Researcher: The target is a NIPSNAP family protein from Alphaproteobacteria, with this sequence: MRYELRIYEPQEGRAEALRQRFEQHVLRIFPRHGIEVVGVFAPEPADGRLCYLTRFPDGAASEAAWARFNADAEWRDIKAASEREAGGPLMKAQSVTVLAALRPELALG

The starting minibinder is: MIITIEVEVEANGLRSTIPVPVDIDRESREEIRAKIRRLFRAYANDSDEEAMRALDRWLDKNL

Co-folded model of the target and the binder:
């Protein structure tokens, strides 16, 4: 199993829009492409960042899944609409950390 | 020996940081560059033509 920790930093004033897009749309679309979310988090204290943990069989599955998601027509439409409403992109930074489970019996999901 | 190259590219007002593992004993410079392009396109949301040009500049400077 391969885990990926993703952290999104919102553009100024766009944290709520970013979170709403993720929770209402992205989480619904992810399973279509084999992107399994095993945790969604925010920093404490809250600063607008959105953190989530995904799981895949291996790196090849992950690469294929993200490529399919980025090409998804429904997602592309939702992204474009949200950016038009906000006046620009919702994120100013994104990062990925690739993780392996040291204790598979304790792994999330 | 496997090392992780941290690819950091800014384009379209978005800074993307993507880790790319490479085996420096088995992969050529050209293979490493191709892998970085492939993984960046897959993992960096919002990757488009401008982002890929920025990545190519990063590759020329760093690899």
């Amino acid at each position: 199993m391969r885990y990926e920790l993703r952290i999104y930093e919102p553009q100024e004033g766009r944290a709520e829009a970013l979170r709403q897009r993720f929770e209402q749309h992205v989480l619904r679309i992810f399973p279509r492409h084999g992107i399994e979310v095993v945790g969604v988090f925010a920093p404490e204290p809250a600063d607008g960042r959105l953190c989530y943990l995904t799981r895949f069989p291996d790196g090849a599955a992950s690469e294929a899944a993200w490529a399919r998601f980025n090409a998804d027509a429904e997602w592309r439409d939702i992204k474009a609409a949200s950016e038009r409403e906000a006046g620009g992109p919702l994120m100013k930074a994104q990062s990925v950390t690739v993780l392996a489970a040291l204790r598979p019996e304790l792994a999330l999901g | 020996m496997i090392i992780t190259i941290e690819v950091e590219v800014e384009a379209n007002g978005l800074r993307s940081t993507i880790p790319v593992p490479v085996d420096i004993d088995r992969e050529s410079r050209e293979e490493i560059r191709a892998k970085i392009r492939r993984l960046f396109r897959a993992y960096a949301n919002d990757s488009d033509e401008e982002a890929m040009r920025a990545l190519d500049r990063w590759l020329d400077k760093n690899l």

Modeller: All structures and binding effects discussed here are predictions, and none has been measured.

Researcher: What does K61E do, in the binder's second helix?

Modeller: It is predicted to be tolerated, ranking about level with the start. Neither lysine nor glutamate makes lasting contact with the target, which probably explains why reversing the charge matters so little. The starting design remains the running best.

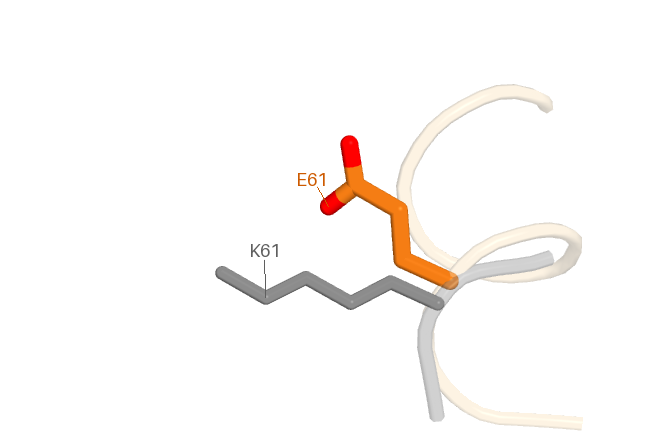
K61E, with no target residue near enough to draw; close-ups show old side chains in gray, new ones in orange and target residues in blue. Dashes in these pictures mark polar contacts in a single prediction; the text goes by what most predictions agree on, which may be fewer bonds.

Researcher: What about L14Q/T17S/P19T, along the binder's second strand?

Modeller: That combination is expected to hurt. L14 lies against the target's M91, K92, A93 and Q94, whereas glutamine keeps only M91. S17 preserves the backbone hydrogen bonds to the target's Q94 and V96, and T19 adds bonds to the backbone of V96 and V98. Reduced nonpolar contact at position 14 may contribute, but the three mutations cannot be judged separately.

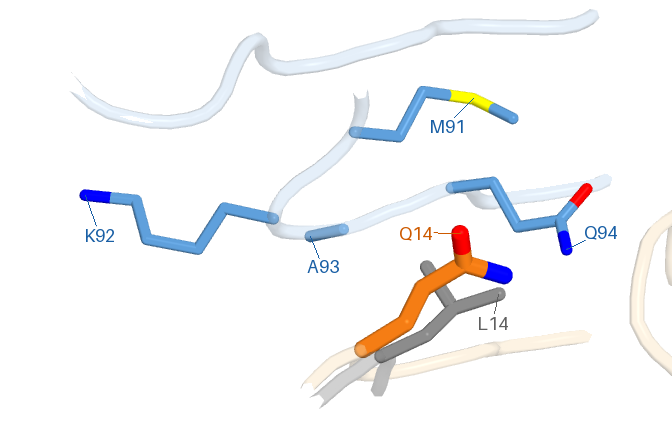
L14Q beside the target's M91, K92, A93 and Q94.

Researcher: How does A44L fare, in the first helix?

Modeller: It is predicted to be severely damaging. Alanine only grazes the target's Q94, and leucine presses against it, while the binder's neighboring Y43 loses its hydrogen bond to the target's S62. The extra bulk may push the helix out of its preferred position.

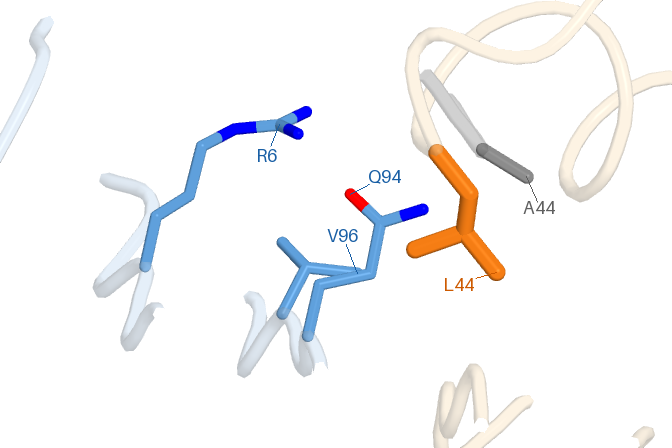
A44L with the target's R6, Q94 and V96.

Researcher: And L14I on its own?

Modeller: Little change is expected, so the running best stays. Isoleucine keeps contact with the target's M91 and reaches P89, giving up K92, A93 and Q94. This patch seems to accept a differently shaped hydrophobic side chain.

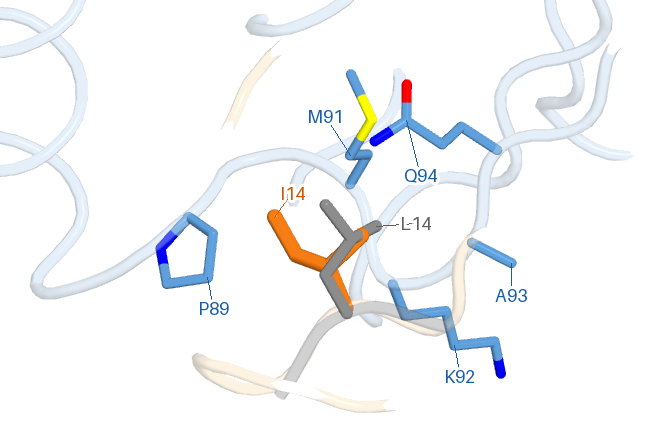
L14I near the target's P89, M91, K92, A93 and Q94.

Researcher: What happens with R38N, in the first helix?

Modeller: This mutation is expected to hurt badly. R38 rests against the target's E63 and forms a salt bridge with it. Asparagine, shorter and neutral, makes no stable contact, and the binder's Y43 also loses its backbone hydrogen bond to the target's R6. Arginine's reach and charge probably help anchor this helix.

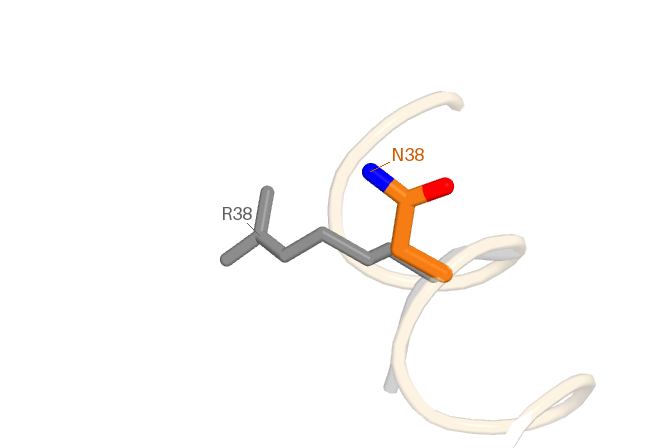
R38N, with the old binder laid onto the new pose and no target residue near enough to draw.

Researcher: How about L14Q/S16Y/Y43R, spanning strand and helix?

Modeller: The variant is predicted to be very damaging, and its placement on the target is too uncertain to assign new contacts. It replaces L14 beside the target's M91, S16 with its hydrogen bond to Q94, and Y43, which hydrogen bonds to R2, E4 and S62. Any of these changes could contribute.

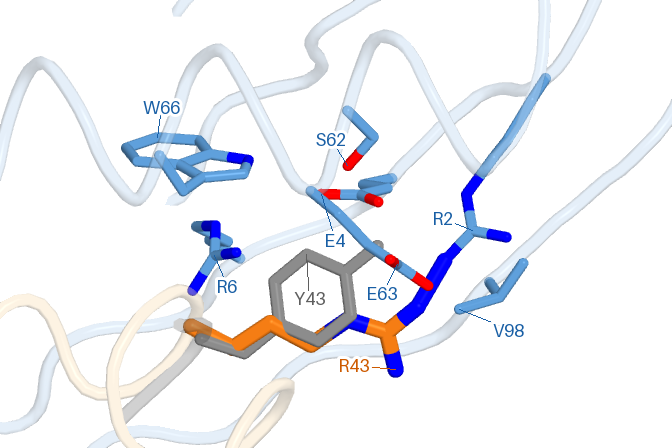
Y43R among the target's R2, E4, R6, S62, E63, W66 and V98.

Researcher: What of three adjacent helix mutations, A42I/Y43N/A44P?

Modeller: Together they are expected to hurt greatly, with no reliable binding arrangement emerging. Originally, A42 makes a backbone hydrogen bond to the target's N70, Y43 lies against E63 and W66, and A44 brushes Q94. Asparagine lacks tyrosine's ring and reach, and proline tends to disrupt helices, but neither explanation is isolated here.

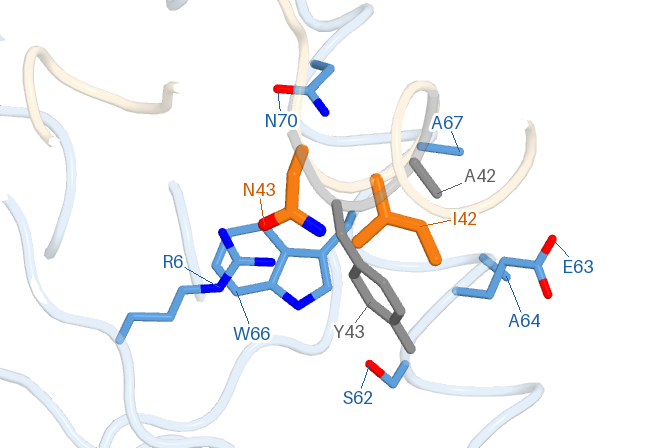
Y43N and A42I, laid onto the earlier design's pose, near the target's S62, E63, W66, A67 and N70.

Researcher: What does Y43R do alone?

Modeller: It is predicted to be damaging. Arginine retains the backbone hydrogen bond to the target's R6, but loses tyrosine's bonds to R2, E4 and S62 and its contact with E63 and W66. It also brings positive charge close to the target's R2. The binder's A42 loses its bond to N70, although N45 gains one. A neutral ring with a hydroxyl seems better suited to this partly aromatic, partly polar site.

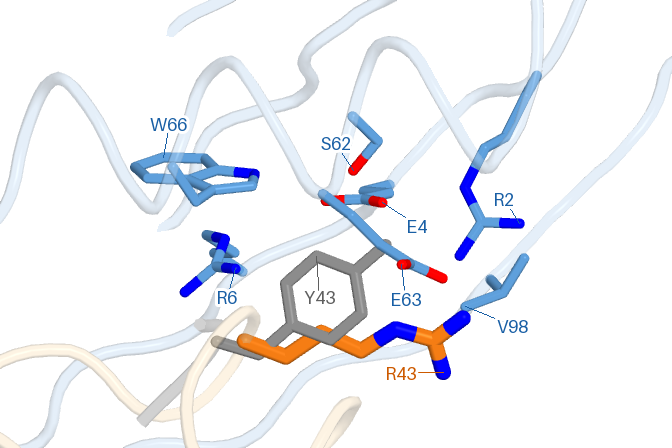
Y43R with the target's R2, E4, R6, S62, E63, W66 and V98.

Researcher: Where does S16M/R38A/R41T come out?

Modeller: Far below the running best: it is expected to hurt, and no dependable complex is modelled. The side chains that hydrogen bond to the target's Q94 and form the salt bridge with E63 are both replaced, while R41 had only skimmed N70. Losing the salt bridge is a plausible cause given R38N, though the other mutations may share the blame.

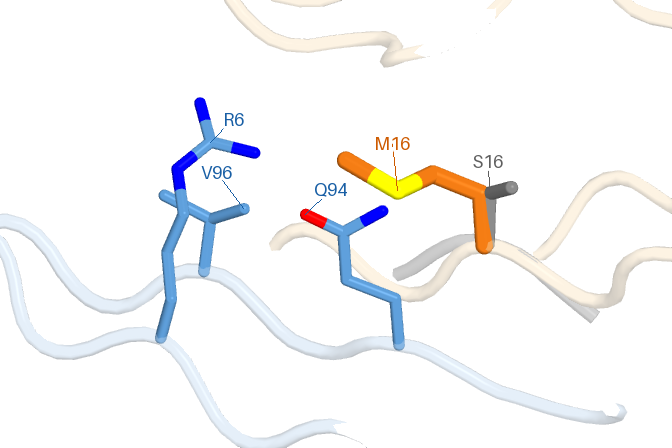
S16M beside the target's R6, Q94 and V96.

Researcher: What is the prediction for A42K?

Modeller: It is expected to hurt a great deal. Lysine keeps alanine's backbone hydrogen bond to the target's N70 and adds a salt bridge to E4, a hydrogen bond to S62 and contact with E63 and W66. However, it approaches the positively charged R2, and the binder's Y43 loses its own bond to S62. Lysine may be intruding on the tyrosine's site, so added contacts need not mean a better fit.

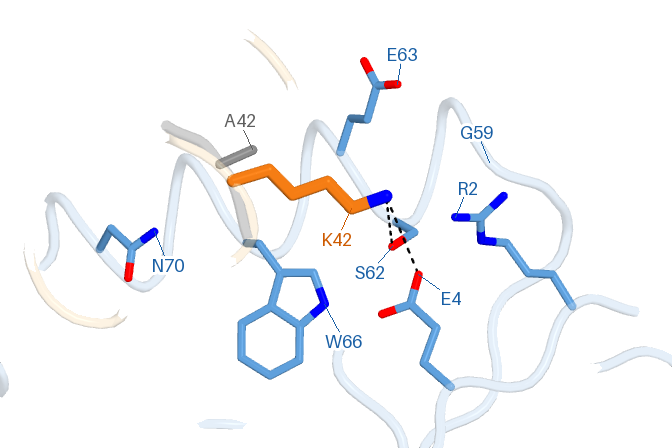
A42K among the target's R2, E4, G59, S62, E63, W66 and N70.

Researcher: Back on the strand, what about L14P?

Modeller: Proline is predicted to be tolerated, with no real change in standing, so leucine stays. It still touches the target's M91, K92 and A93, though no longer Q94, and the binder's G13 loses its backbone hydrogen bond to Q11. As with isoleucine, nonpolar contact with M91 may be enough.

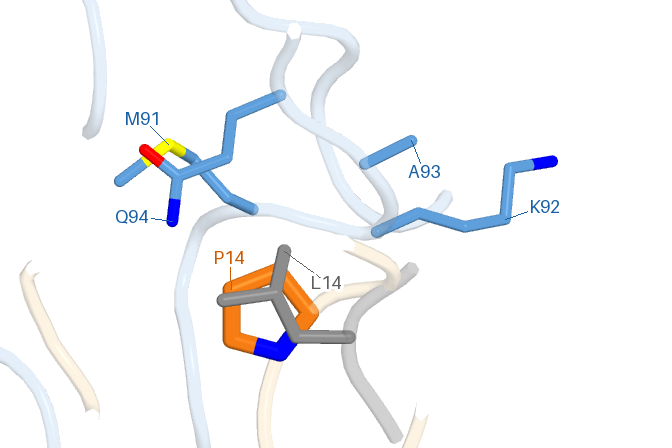
L14P against the target's M91, K92, A93 and Q94.

Researcher: How does L39V/R41L/D46Y do, in the first helix and the following loop?

Modeller: This variant is expected to help, and becomes the running best with all three mutations carried forward. V39 touches the target's E63 more lightly than leucine did, and L41 gains a backbone hydrogen bond to N70. D46 had a salt bridge with the target's K79 but sat near the like-charged E83; tyrosine has neither interaction and just grazes N70.

Elsewhere, the binder's I18, A42 and Y43 gain contact with the target's V96, A67 and E4, respectively, while L14 loses Q94 and R15 loses A93. Relieved repulsion or a better seated helix could explain the gain, but no single mutation can take the credit.

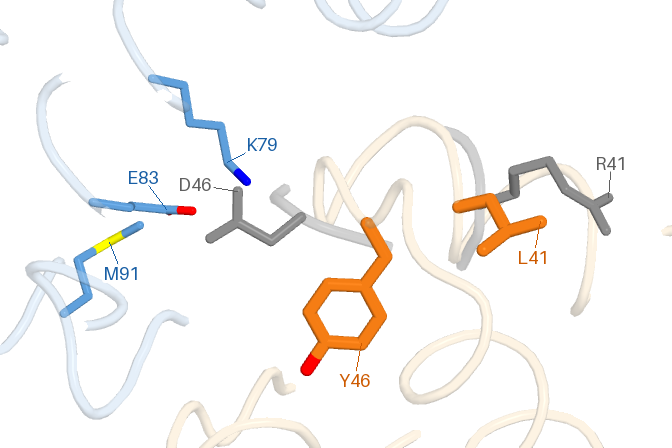
D46Y and R41L, with the target's K79, E83 and M91.

Researcher: On that new background, what does I18W/R38Y/Y43R do?

Modeller: It is predicted to be highly damaging, leaving the binding geometry unresolved. I18 had rested on the target's V96, R38 paired with E63, and Y43 sat among R2, E4, S62 and W66. Single mutations at 38 and 43 were already unfavorable, so these are likely contributors, while tryptophan's own effect is unknown.

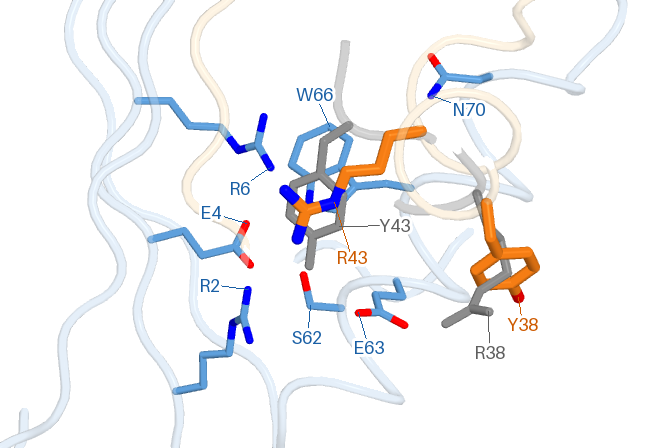
Y43R and R38Y near the target's R2, E4, R6, S62, E63, W66 and N70.

Researcher: And A42K, this time in the current running best?

Modeller: Again it is expected to hurt severely, and now the binder cannot be placed with confidence. Alanine here sits against the target's A67. The result on both backgrounds suggests that a long, charged side chain does not suit this position.

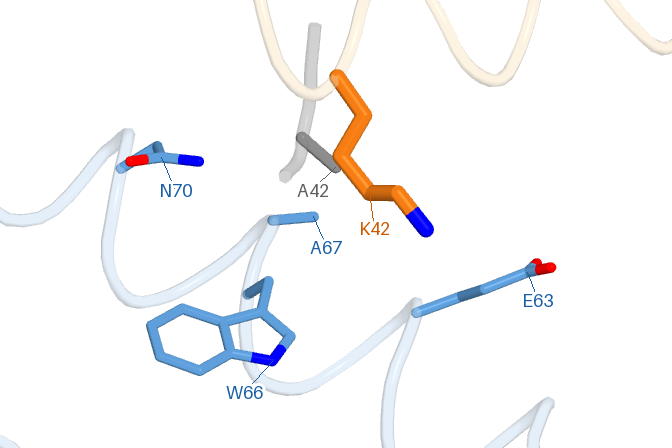
A42K beside the target's E63, W66, A67 and N70.

Researcher: What about L14Y/R15Y/A44Q?

Modeller: A heavily damaging effect is predicted, with no trustworthy model of the new contacts. In the running best, L14 covers the target's M91, K92 and A93, R15 pairs backbone to backbone with K92 and Q94, and A44 makes a backbone hydrogen bond to Q94. Enlarging position 44 may cause crowding, as suspected for A44L, but the two tyrosines could also interfere.

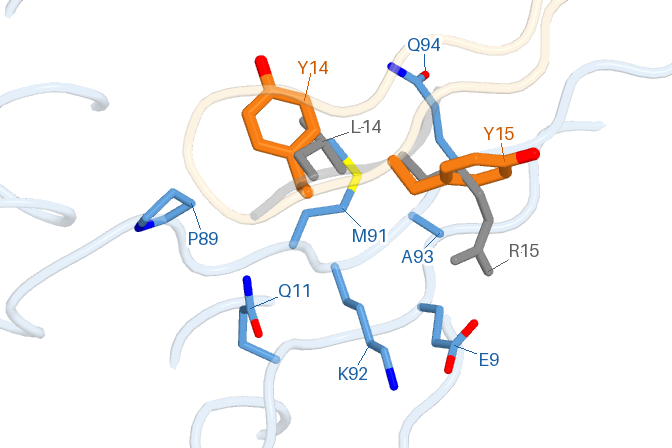
L14Y and R15Y near the target's E9, Q11, P89, M91, K92, A93 and Q94.

Researcher: How does N12L fare, in the loop before the second strand?

Modeller: It is expected to hurt sharply, and the modelled complex becomes unreliable. N12 makes only glancing contact with the target's P89, so contacts do not explain this. Asparagine can adopt turn conformations that leucine disfavors, and it may help position the binder's strand.

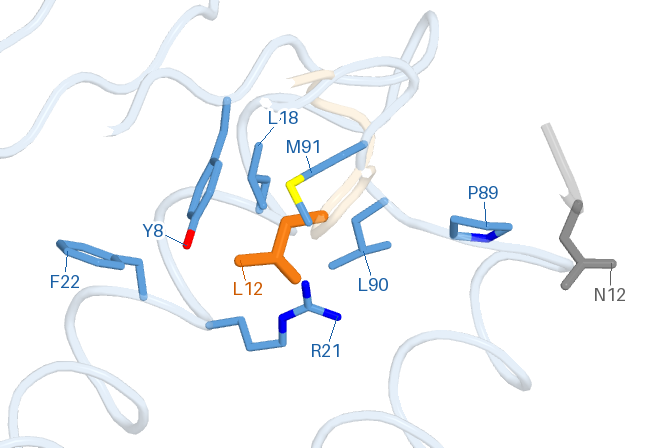
N12L, laid onto the earlier design's pose, near the target's Y8, L18, R21, F22, P89, L90 and M91.

Researcher: What does S16V/L41I/S47L do?

Modeller: These mutations are predicted to be very damaging together, and yield no convincing placement. Valine lacks the hydroxyl that lets S16 hydrogen bond to the target's Q94. Isoleucine is less helix-friendly than L41, whose backbone bonds to N70, and the loop residue S47 had no persistent target contact. The individual effects remain unknown.

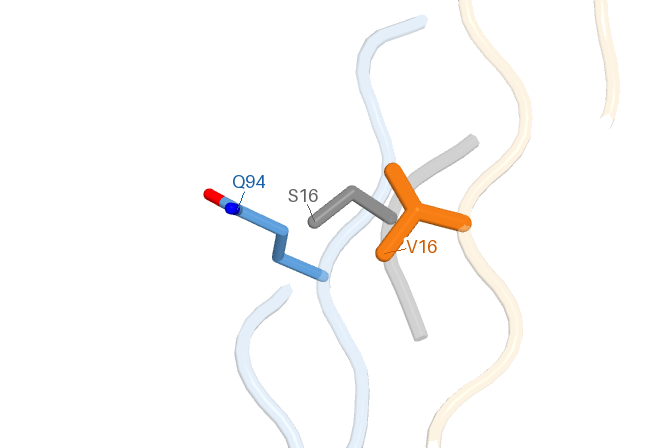
S16V, laid onto the earlier design's pose, beside the target's Q94.

Researcher: And L41A by itself?

Modeller: It is predicted to be advantageous and becomes the running best. Alanine keeps the backbone hydrogen bond to the target's N70, which does not require leucine's side chain. The binder's N45 gains hydrogen bonds to N70 and W75, and L14 regains contact with Q94. A small, helix-favoring residue may let the helix end and following loop settle more closely.

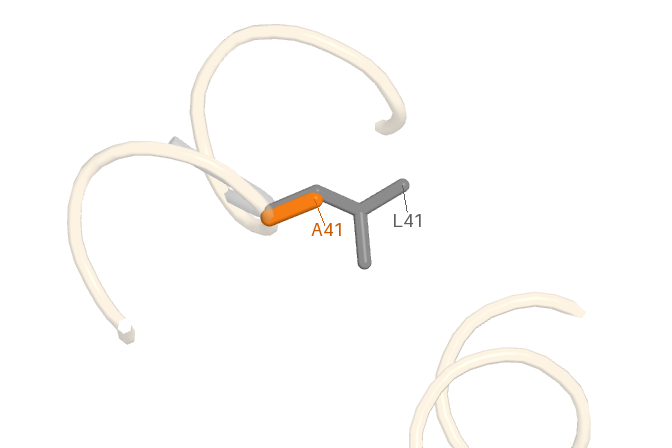
L41A, with no target residue near enough to draw.

Researcher: Which design is best overall?

Modeller: That last variant, which carries L39V/R41A/D46Y relative to the start. It is predicted to be far better than the starting design, with a confidently modelled interface. Its sequence is: MIITIEVEVEANGLRSTIPVPVDIDRESREEIRAKIRRVFAAYANYSDEEAMRALDRWLDKNL

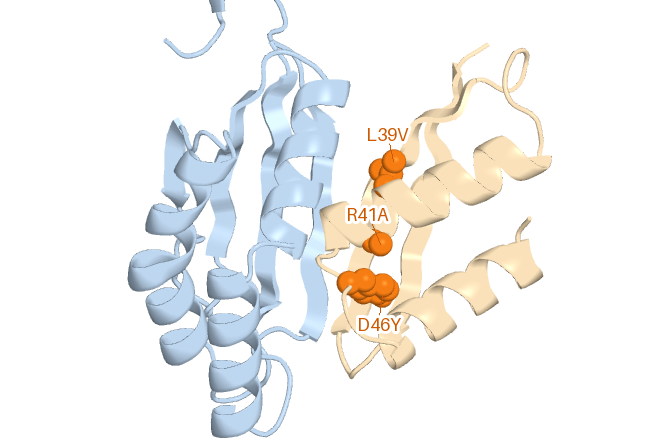
The final complex, with the target in pale blue, the binder in pale orange and side chains that differ from the start as orange spheres.

Researcher: So what does this target want from a binder?

Modeller: The predictions favor a strand and a helix working together. On the strand, binder positions 15 and 17 pair through their backbones with the target's K92, Q94 and V96. Position 14 accepts leucine, isoleucine or proline against M91, and I18 and P19 cover V96. S16 offers a hydrogen bond to Q94, though it was never changed alone.

On the helix, the predictions favor arginine at 38 for the target's E63, and tyrosine at 43, with its ring against W66 and hydrogen bonds to R2, E4 and S62. Alanine is preferred at 41, 42 and 44, where the helix approaches N70, A67 and Q94. In the loops, they favor keeping N12, while N45 supplies hydrogen bonds to N70 and W75. V39 and Y46 are supported only as part of a combination.

The changes they disfavor are removing the salt bridge at 38, replacing Y43, adding bulk at 42 or 44, and bringing positive charge near the target's R2.